The target is bacterial molybdenum cofactor biosynthesis protein B.

Target sequence: MKAGILTVSDRSSRGERKDASGPALRAWLTERGVNAVRIEVVPDEEDRISDVLRKWADEEGFEIILTTGGTGVSPRDVTPDATRKVVERTIPGFGERMRYRSLEKTPTAIVSRAVAGVRKTSLIINLPGSPKGAMENLEAVWDAVPHTVAKIKGDPSDCATA

Starting nanobody, numbered sequentially: DVQLVESGGGLVQAGGSLRLSCAASGFTVSEWSMYWGRQAPGKGREWVSGIFDEGGFTAYASSVKGRFTISRDNAKNTLYLQMNNLKPEDTALYYCAKDNYDGSTYDDDKPPFYWGQGTQVTVSS

Here is the predicted structure of the unmutated complex.
């Protein structure tokens, strides 16, 4: 399984803050047997985010694409908007599950605009920008991820026999 | 020159505790993601724990969660692993690592971690 992690952060893209969320997500994935992981950083700019998501889905063969950052309601929080332009279908259950789980910890999770969707054979999931939030949200939905990836690829063997 | 020197390993009975240290030089520990890993005989390397940001966010492998605690002392530039309630399956060479990822774009062909040489932990039943 090949995964891409896209950190969306103006400050990290300018070298003003080291990206901690990418490494945290990579460690989390590696423990679960996902060892082919790429991390990239882009600024909070819709076209820059969309371009990487398209390239990773269309050209690089990533089965899982995780974004971290830019999911709130601030003017520069555009990751869900970029994601919606890229995906062919949304999967509302991922965002719903992540928000419900986060709302158990803090009422401000209600402002999360995170989405998940499918482009070609890639599953794209938006995660919060903090290392803790990103890992907790991914954990909340991870049990569904391998199954969803297999279904996206049309693999009938993934459900009962895996 | 980046150097990582682990210490504090040894032989301990099941249920016991050990505290590992990793003295770092050539970089500031608080500015980088830092890890503990381990390798049991005949097994691949296993990620154990990480500390990821200046605020000290930590994460643990499921096999050690609740028993091990990663920490750092920024004044001493040292990373620690407190290991409690040790089990025979915790027997391994334990090493610390510095992530070379600096928050810039990189290709999956690349940046290695800096690894220490490790300290042996042996847990007898």
């Amino acid at each position: 399984m090949k995964a891409g992690i896209l950190t969306v952060s103006d400050r990290s893209s300018r070298g003003e803050r080291k990206d901690a969320s990418g490494p945290a997500l990579r460690a989390w994935l590696t423990e679960r047997g996902v060892n082919a992981v790429r991390i990239e950083v882009v600024p909070d700019e819709e076209d820059r985010i969309s371009d990487v998501l398209r390239k990773w889905a269309d050209e690089e063969g990533f089965e899982i694409i995780l974004t971290t950052g830019g999911t709130g309601v601030s003017p520069r929080d555009v990751t869900p908007d970029a994601t919606r332009k890229v995906v062919e279908r949304t999967i509302p259950g991922f965002g719903e599950r992540m928000r419900y789980r986060s709302l158990e910890k803090t009422p401000t999770a209600i402002v999360s605009r995170a989405v998940a969707g499918v482009r070609k054979t890639s599953l794209i999931i938006n995660l919060p920008g903090s290392p803790k939030g990103a890992m907790e949200n991914l954990e909340a939905v991870w049990d569904a991820v391998p199954h969803t990836v297999a279904k996206i690829k049309g693999d009938p063997s993934d459900c009962a026999t895996a | 020159d980046v150097q990582l020197v682990e210490s504090g390993g040894g032989l301990v009975q099941a249920g016991g505790s050990l505290r590992l240290s990793c003295a770092a030089s050539g970089f500031t520990v608080s500015e980088w993601s830092m890890y503990w890993g381990r390798q049991a005989p005949g097994k691949g390397r296993e990620w154990v724990s990480g500390i990821f940001d200046e605020g000290g966010f930590t994460a643990y492998a499921s096999s050690v969660k609740g028993r091990f605690t990663i920490s750092r002392d920024n004044a001493k530039n040292t990373l620690y692993l407190q290991m409690n309630n040790l089990k025979p399956e915790d027997t391994a060479l334990y090493y610390c690592a510095k992530d070379n990822y600096d928050g810039s774009t990189y290709d999956d062909d690349k940046p290695p971690f800096y690894w220490g040489q490790g300290t042996q932990v042996t847990v007898s039943s």

All structures and binding effects here are computed, and none has been checked by experiment.

## Candidate 1

The binder mutations are W32Y in CDR1 and D99W and Y106V in CDR3. Originally, W32 rests against target K18, D99 forms a salt bridge with target R26, and Y106 hydrogen-bonds to that arginine while touching target I39.

Predicted affinity is far lower than for the starting design, with no reliable placement on the target. Removing both polar partners of R26 is a plausible cause.

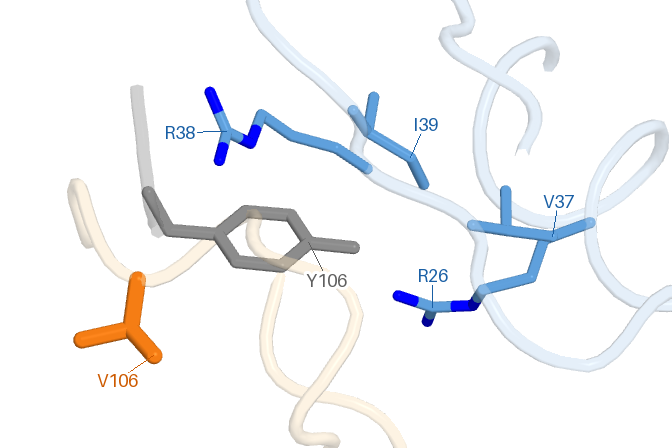
Y106V on the earlier pose, with the old side chain gray, the new one orange, and target R26, V37, R38 and I39 blue. The close-ups each come from a single predicted structure, whose polar contacts are dashed; the text goes by what most predictions agree on, which may be fewer bonds.

## Candidate 2

F57L, T105Y and D108E are applied to the starting design. F57 in CDR2 contacts target A24, P131, K132 and M135, while T105 and D108 in CDR3 only graze target E40 and V37, respectively.

This candidate is far inferior by the score. Its binding mode is uncertain, perhaps because leucine covers that helical patch less well than phenylalanine.

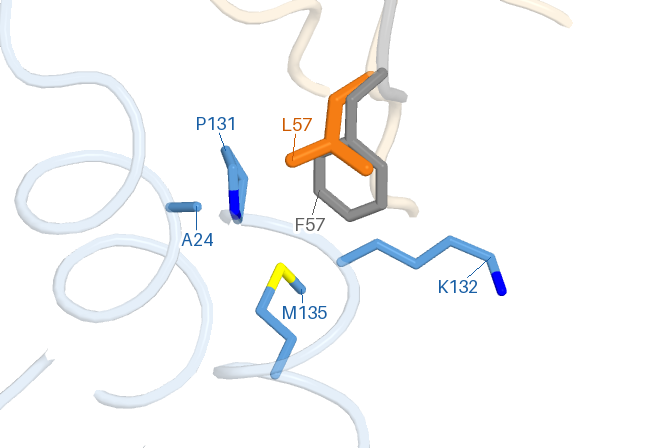
F57L on the earlier pose, beside target A24, P131, K132 and M135.

## Candidate 3

D108E now comes alone, lengthening the acidic side chain that brushes target V37.

The variant is predicted to bind more tightly and becomes the running best. E108 contacts target K2, A36, V37 and R38, forming salt bridges with K2 and R38. The extra reach probably outweighs the loss of binder S62's hydrogen bonds to target E31. It also suggests that candidate 2 suffers from its other mutations.

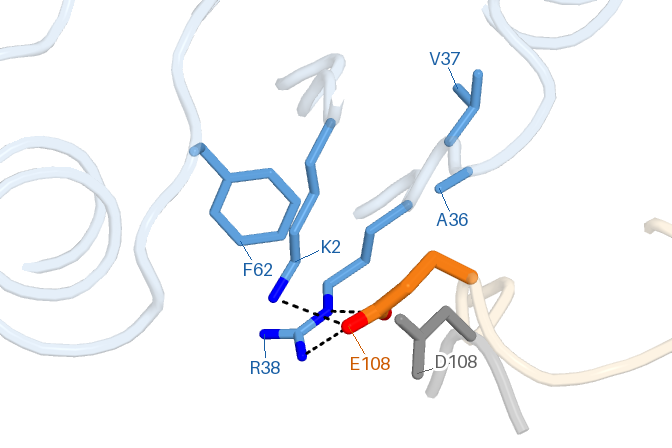
D108E with target K2, A36, V37, R38 and F62.

## Candidate 4

Next come F52V, E108V and F113Y. F52 in CDR2 lies against target P23, A24 and A27, E108 holds its new salt bridges, and F113 in CDR3 skims target R26 and T30.

Predicted affinity is much lower, and no dependable pose emerges. The valines remove both an aromatic face and a negative charge, and either loss could matter.

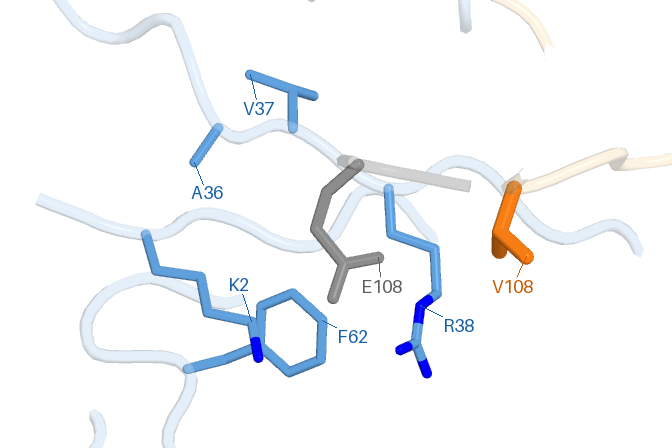
E108V on the earlier pose, near target K2, A36, V37, R38 and F62.

## Candidate 5

S33A and T105M alter peripheral positions. S33 in CDR1 lightly touches target P23, and T105 just reaches target I39 and E40.

The pair is inferior by the score. A33 keeps its faint contact, but M105 finds no steady partner. Backbone hydrogen bonds from binder E31 to target K18 and binder S104 to target V41 disappear, although binder S62 regains one to target E31. The loops may be sitting less favorably.

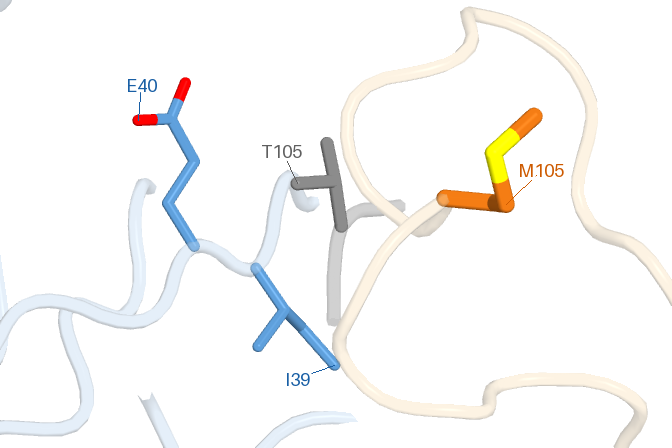
T105M beside target I39 and E40.

## Candidate 6

Y101A, T105V and E108L all fall in CDR3. Y101 hydrogen-bonds to target D19 and lies against target P23 and I39. T105 is marginal, while E108 pairs with target K2 and R38.

Binding is predicted to be much weaker. The model cannot place this variant reliably, plausibly because it lacks both the tyrosine's contacts and the glutamate's charge.

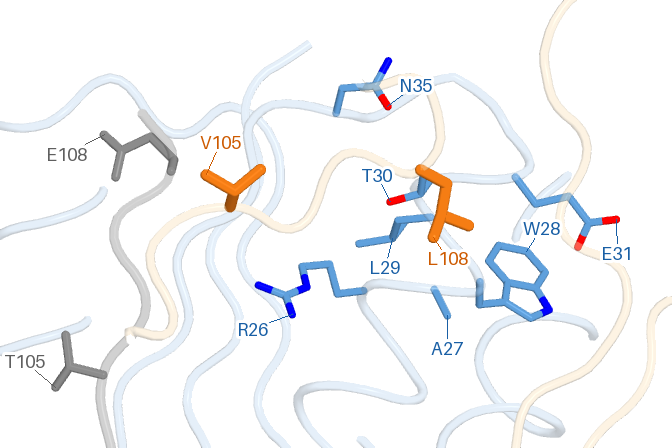
E108L and T105V on the earlier pose, with target R26 through E31 and N35.

## Candidate 7

S104K and F113Y are also CDR3 mutations. S104 shares a backbone-to-backbone hydrogen bond with target V41, and F113 grazes target R26 and T30.

Predicted affinity is higher, so both join E108 in the running best. K104 keeps the backbone bond, and Y113 only brushes target R26 and A27. These contacts do not explain the gain, and neither mutation can take sole credit.

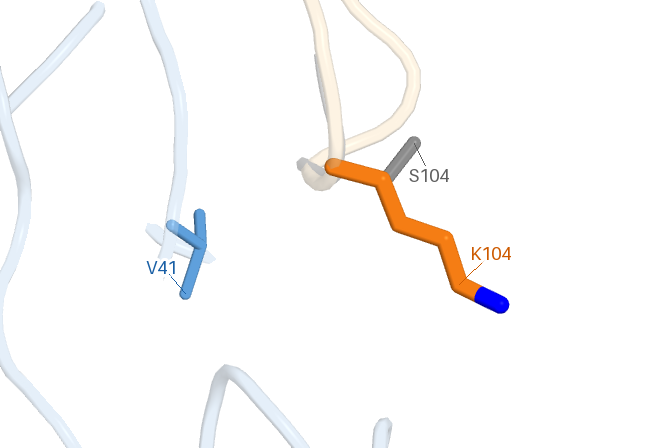
S104K beside target V41.

## Candidate 8

This candidate combines E31D, K104L and E108D. Binder E31, in CDR1, has a backbone hydrogen bond to target K18, K104 has one to target V41, and E108 bridges target K2 and R38.

It is far inferior by the score, with no trustworthy pose. Backbone bonds need no particular side chain, so shortening E108 is a suspect, though its effect is not isolated here.

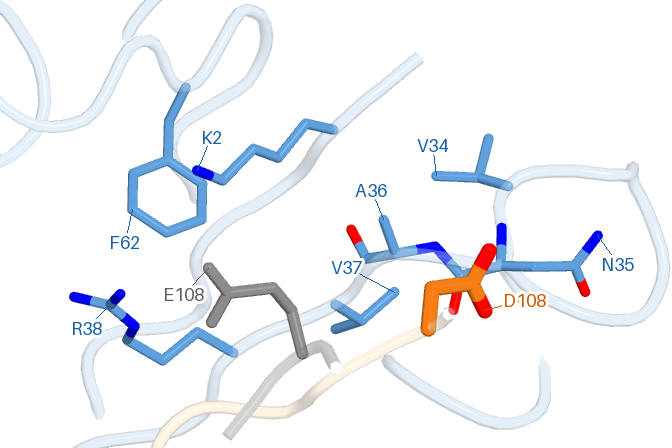
E108D on the earlier pose, with target K2, V34 through R38, and F62.

## Candidate 9

E108D again shortens the partner of target K2 and R38, this time alongside P112V, at a CDR3 proline that scarcely reaches target R26.

Predicted affinity is far lower. D108 loses the salt bridges and only skims target A36 and V37. V112 settles against target R26 and binder D107 pairs with target R38, apparently without compensating. Losing proline may also loosen the loop.

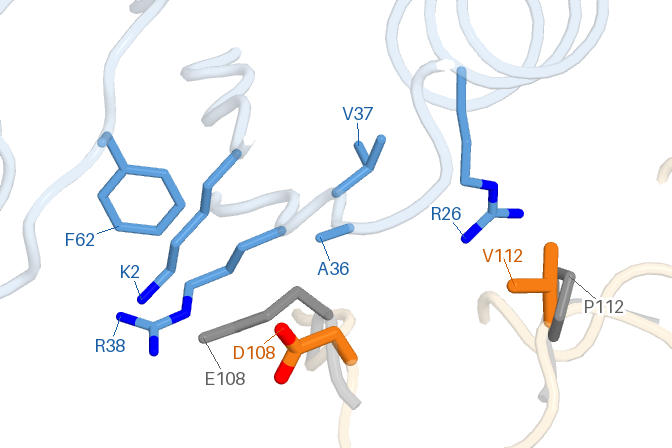
E108D and P112V with target K2, R26, A36, V37, R38 and F62.

## Candidate 10

D53H and F57D change CDR2, where D53 touches target A20 and F57 covers target P131, K132 and M135.

The variant is predicted to bind more weakly. H53 adds contact with target K18, and binder E54 gains a salt bridge to target R17. D57 keeps P131 and hydrogen-bonds to the K132 backbone, but leaves M135. The polar gains probably do not repay the lost hydrophobic coverage.

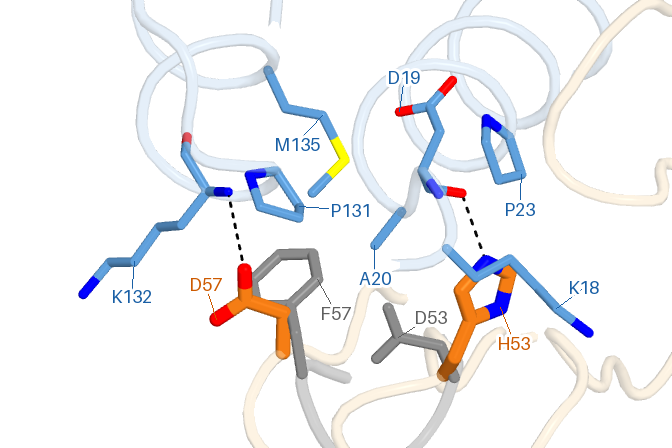
F57D and D53H with target K18, A20, P131, K132 and M135.

## Candidate 11

F52L and F57V replace CDR2 rings with smaller aliphatic groups. F52 covers target P23, A24 and A27, and F57 covers the patch around target M135.

The result is far inferior by the score. L52 shifts to target A20 and P131, V57 retains only P131, and binder D53 leaves A20 for a salt bridge with target K18. Hydrophobicity alone seems insufficient, so size and shape likely matter.

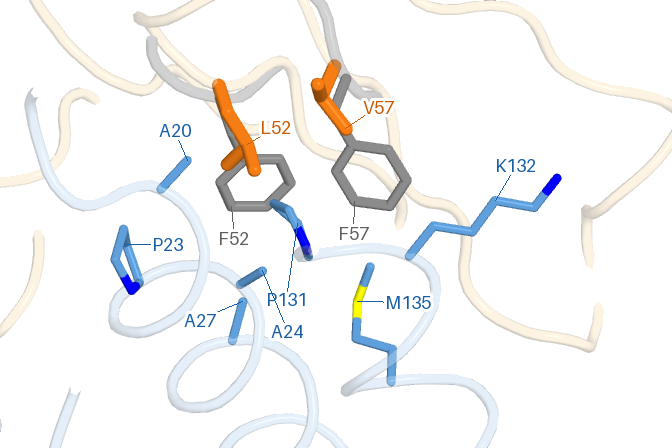
F52L and F57V with target A20, P23, A24, A27, P131, K132 and M135.

## Candidate 12

Here the mutations are D53G, D107S and E108D. D53 rests on target A20, D107 in CDR3 grazes target V37, and E108 pairs with target K2 and R38.

This combination is predicted to bind more tightly and becomes the running best. G53 and S107 make only faint contacts. D108 lacks the salt bridges but touches target A36 and forms a backbone-to-backbone hydrogen bond with V37. Target K18 trades its bond with binder E31 for packing with binder W32 and a backbone hydrogen bond with binder D102.

Glycine's flexibility or the reduced negative charge may let the loops settle differently. The preferred residue at binder position 108 thus appears to depend on its surroundings.

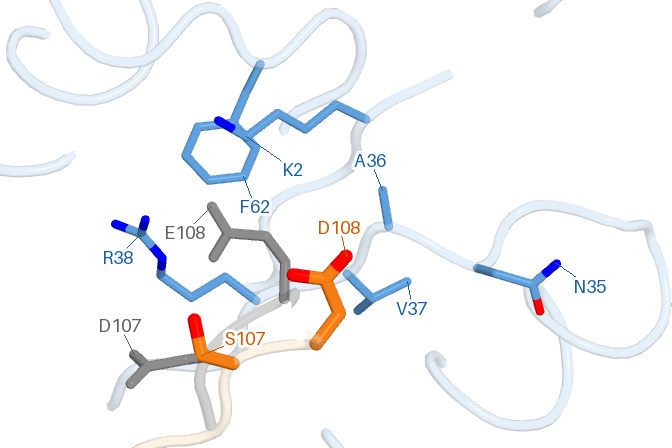
E108D and D107S with target K2, N35 through R38, and F62.

## Candidate 13

E31D and W32S change neighboring CDR1 residues. Binder E31 now only brushes target K18, while W32 lies against it.

Predicted affinity is lower. D31 and S32 hardly reach the lysine, and binder D102 loses its hydrogen bond to it. Tryptophan's broad ring may help hold K18 in position.

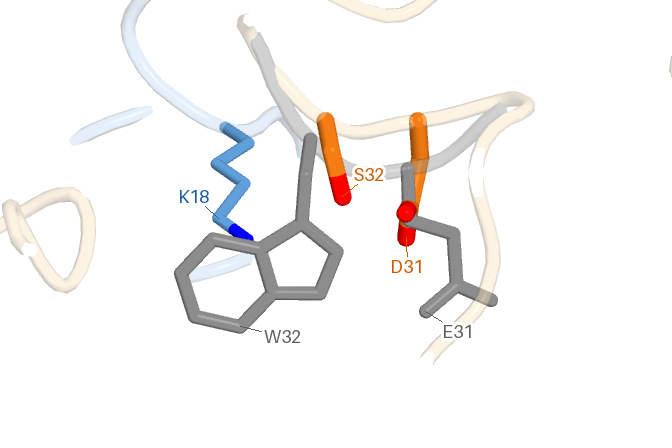
W32S and E31D beside target K18.

## Candidate 14

F52Y adds a hydroxyl to the ring on target P23, A24 and A27, while K104Y replaces the residue whose backbone pairs with target V41.

The variant is predicted to bind far more weakly. Y52 keeps the same partners. Y104 abandons V41 for target G15, R17 and K18, hydrogen-bonding to the G15 and K18 backbones. Despite other new contacts, binder W32 loses target K18, and binder Y106 loses target R26 and V37. CDR3 seems drawn out of position, though the hydroxyl on Y52 could also carry a cost.

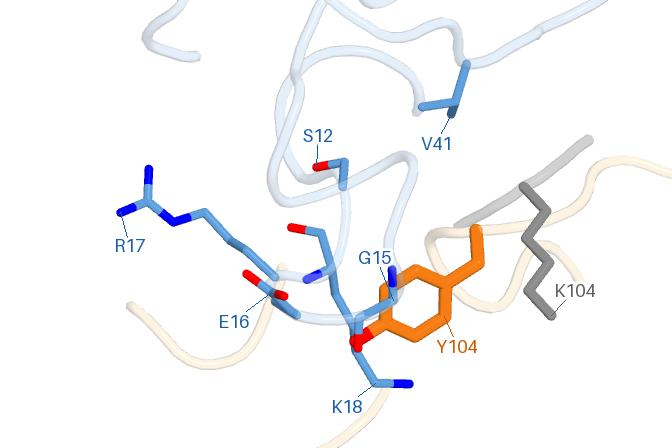
K104Y with target S12, G15 through K18, and V41.

## Candidate 15

E31D shortens the binder residue skimming target K18, and D99N neutralizes the salt-bridge partner of target R26.

Predicted affinity is much lower, and the pose is unresolved. Candidate 13 contains E31D and retains a pose, so the lost charge is the likelier cause.

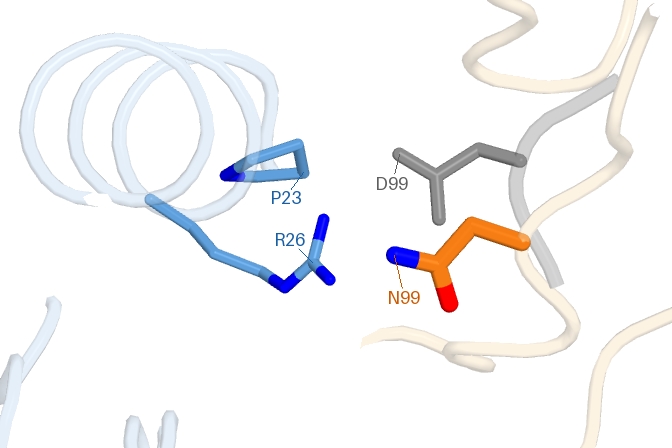
D99N on the earlier pose, near target P23 and R26.

## What the predictions favor

Candidate 12 is the best overall and far superior to the start by the score. It carries D53G, S104K, D107S and F113Y, with position 108 back at aspartate.

Its sequence: DVQLVESGGGLVQAGGSLRLSCAASGFTVSEWSMYWGRQAPGKGREWVSGIFGEGGFTAYASSVKGRFTISRDNAKNTLYLQMNNLKPEDTALYYCAKDNYDGKTYSDDKPPYYWGQGTQVTVSS

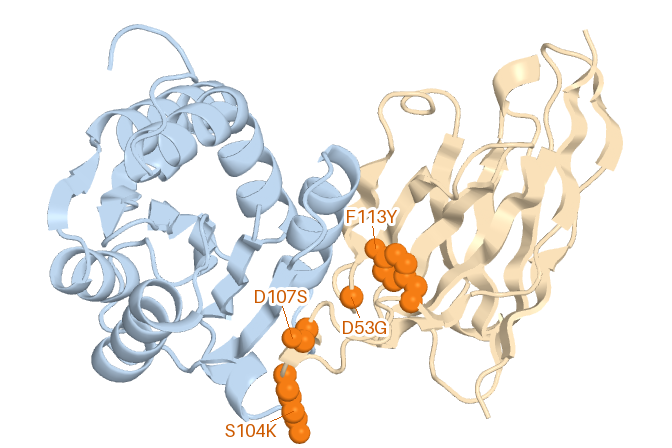
The final complex, with the target pale blue, the binder pale orange and side chains that differ from the start as orange spheres.

In this confidently modeled interface, the predictions favor aromatic side chains on the target's helices: binder F52 on target P23, A24 and A27, and binder F57 on target P131, K132 and M135, supported by binder W47 and A59. They also favor an acid at binder position 99 facing target R26, a tryptophan at 32 against target K18, and tyrosines at 101 and 106 around target I39. These preferences are inferred from combined mutations.

Along the target's strand, binder K104, Y106 and D108 make backbone hydrogen bonds with target V41, I39 and V37, respectively. Position 108 does best with an acid: glutamate in the starting context, though aspartate serves alongside G53 and S107.

The predictions disfavor combinations that shrink the aromatic contacts, neutralize binder D99 or draw CDR3 away from that strand, even when new contacts appear elsewhere.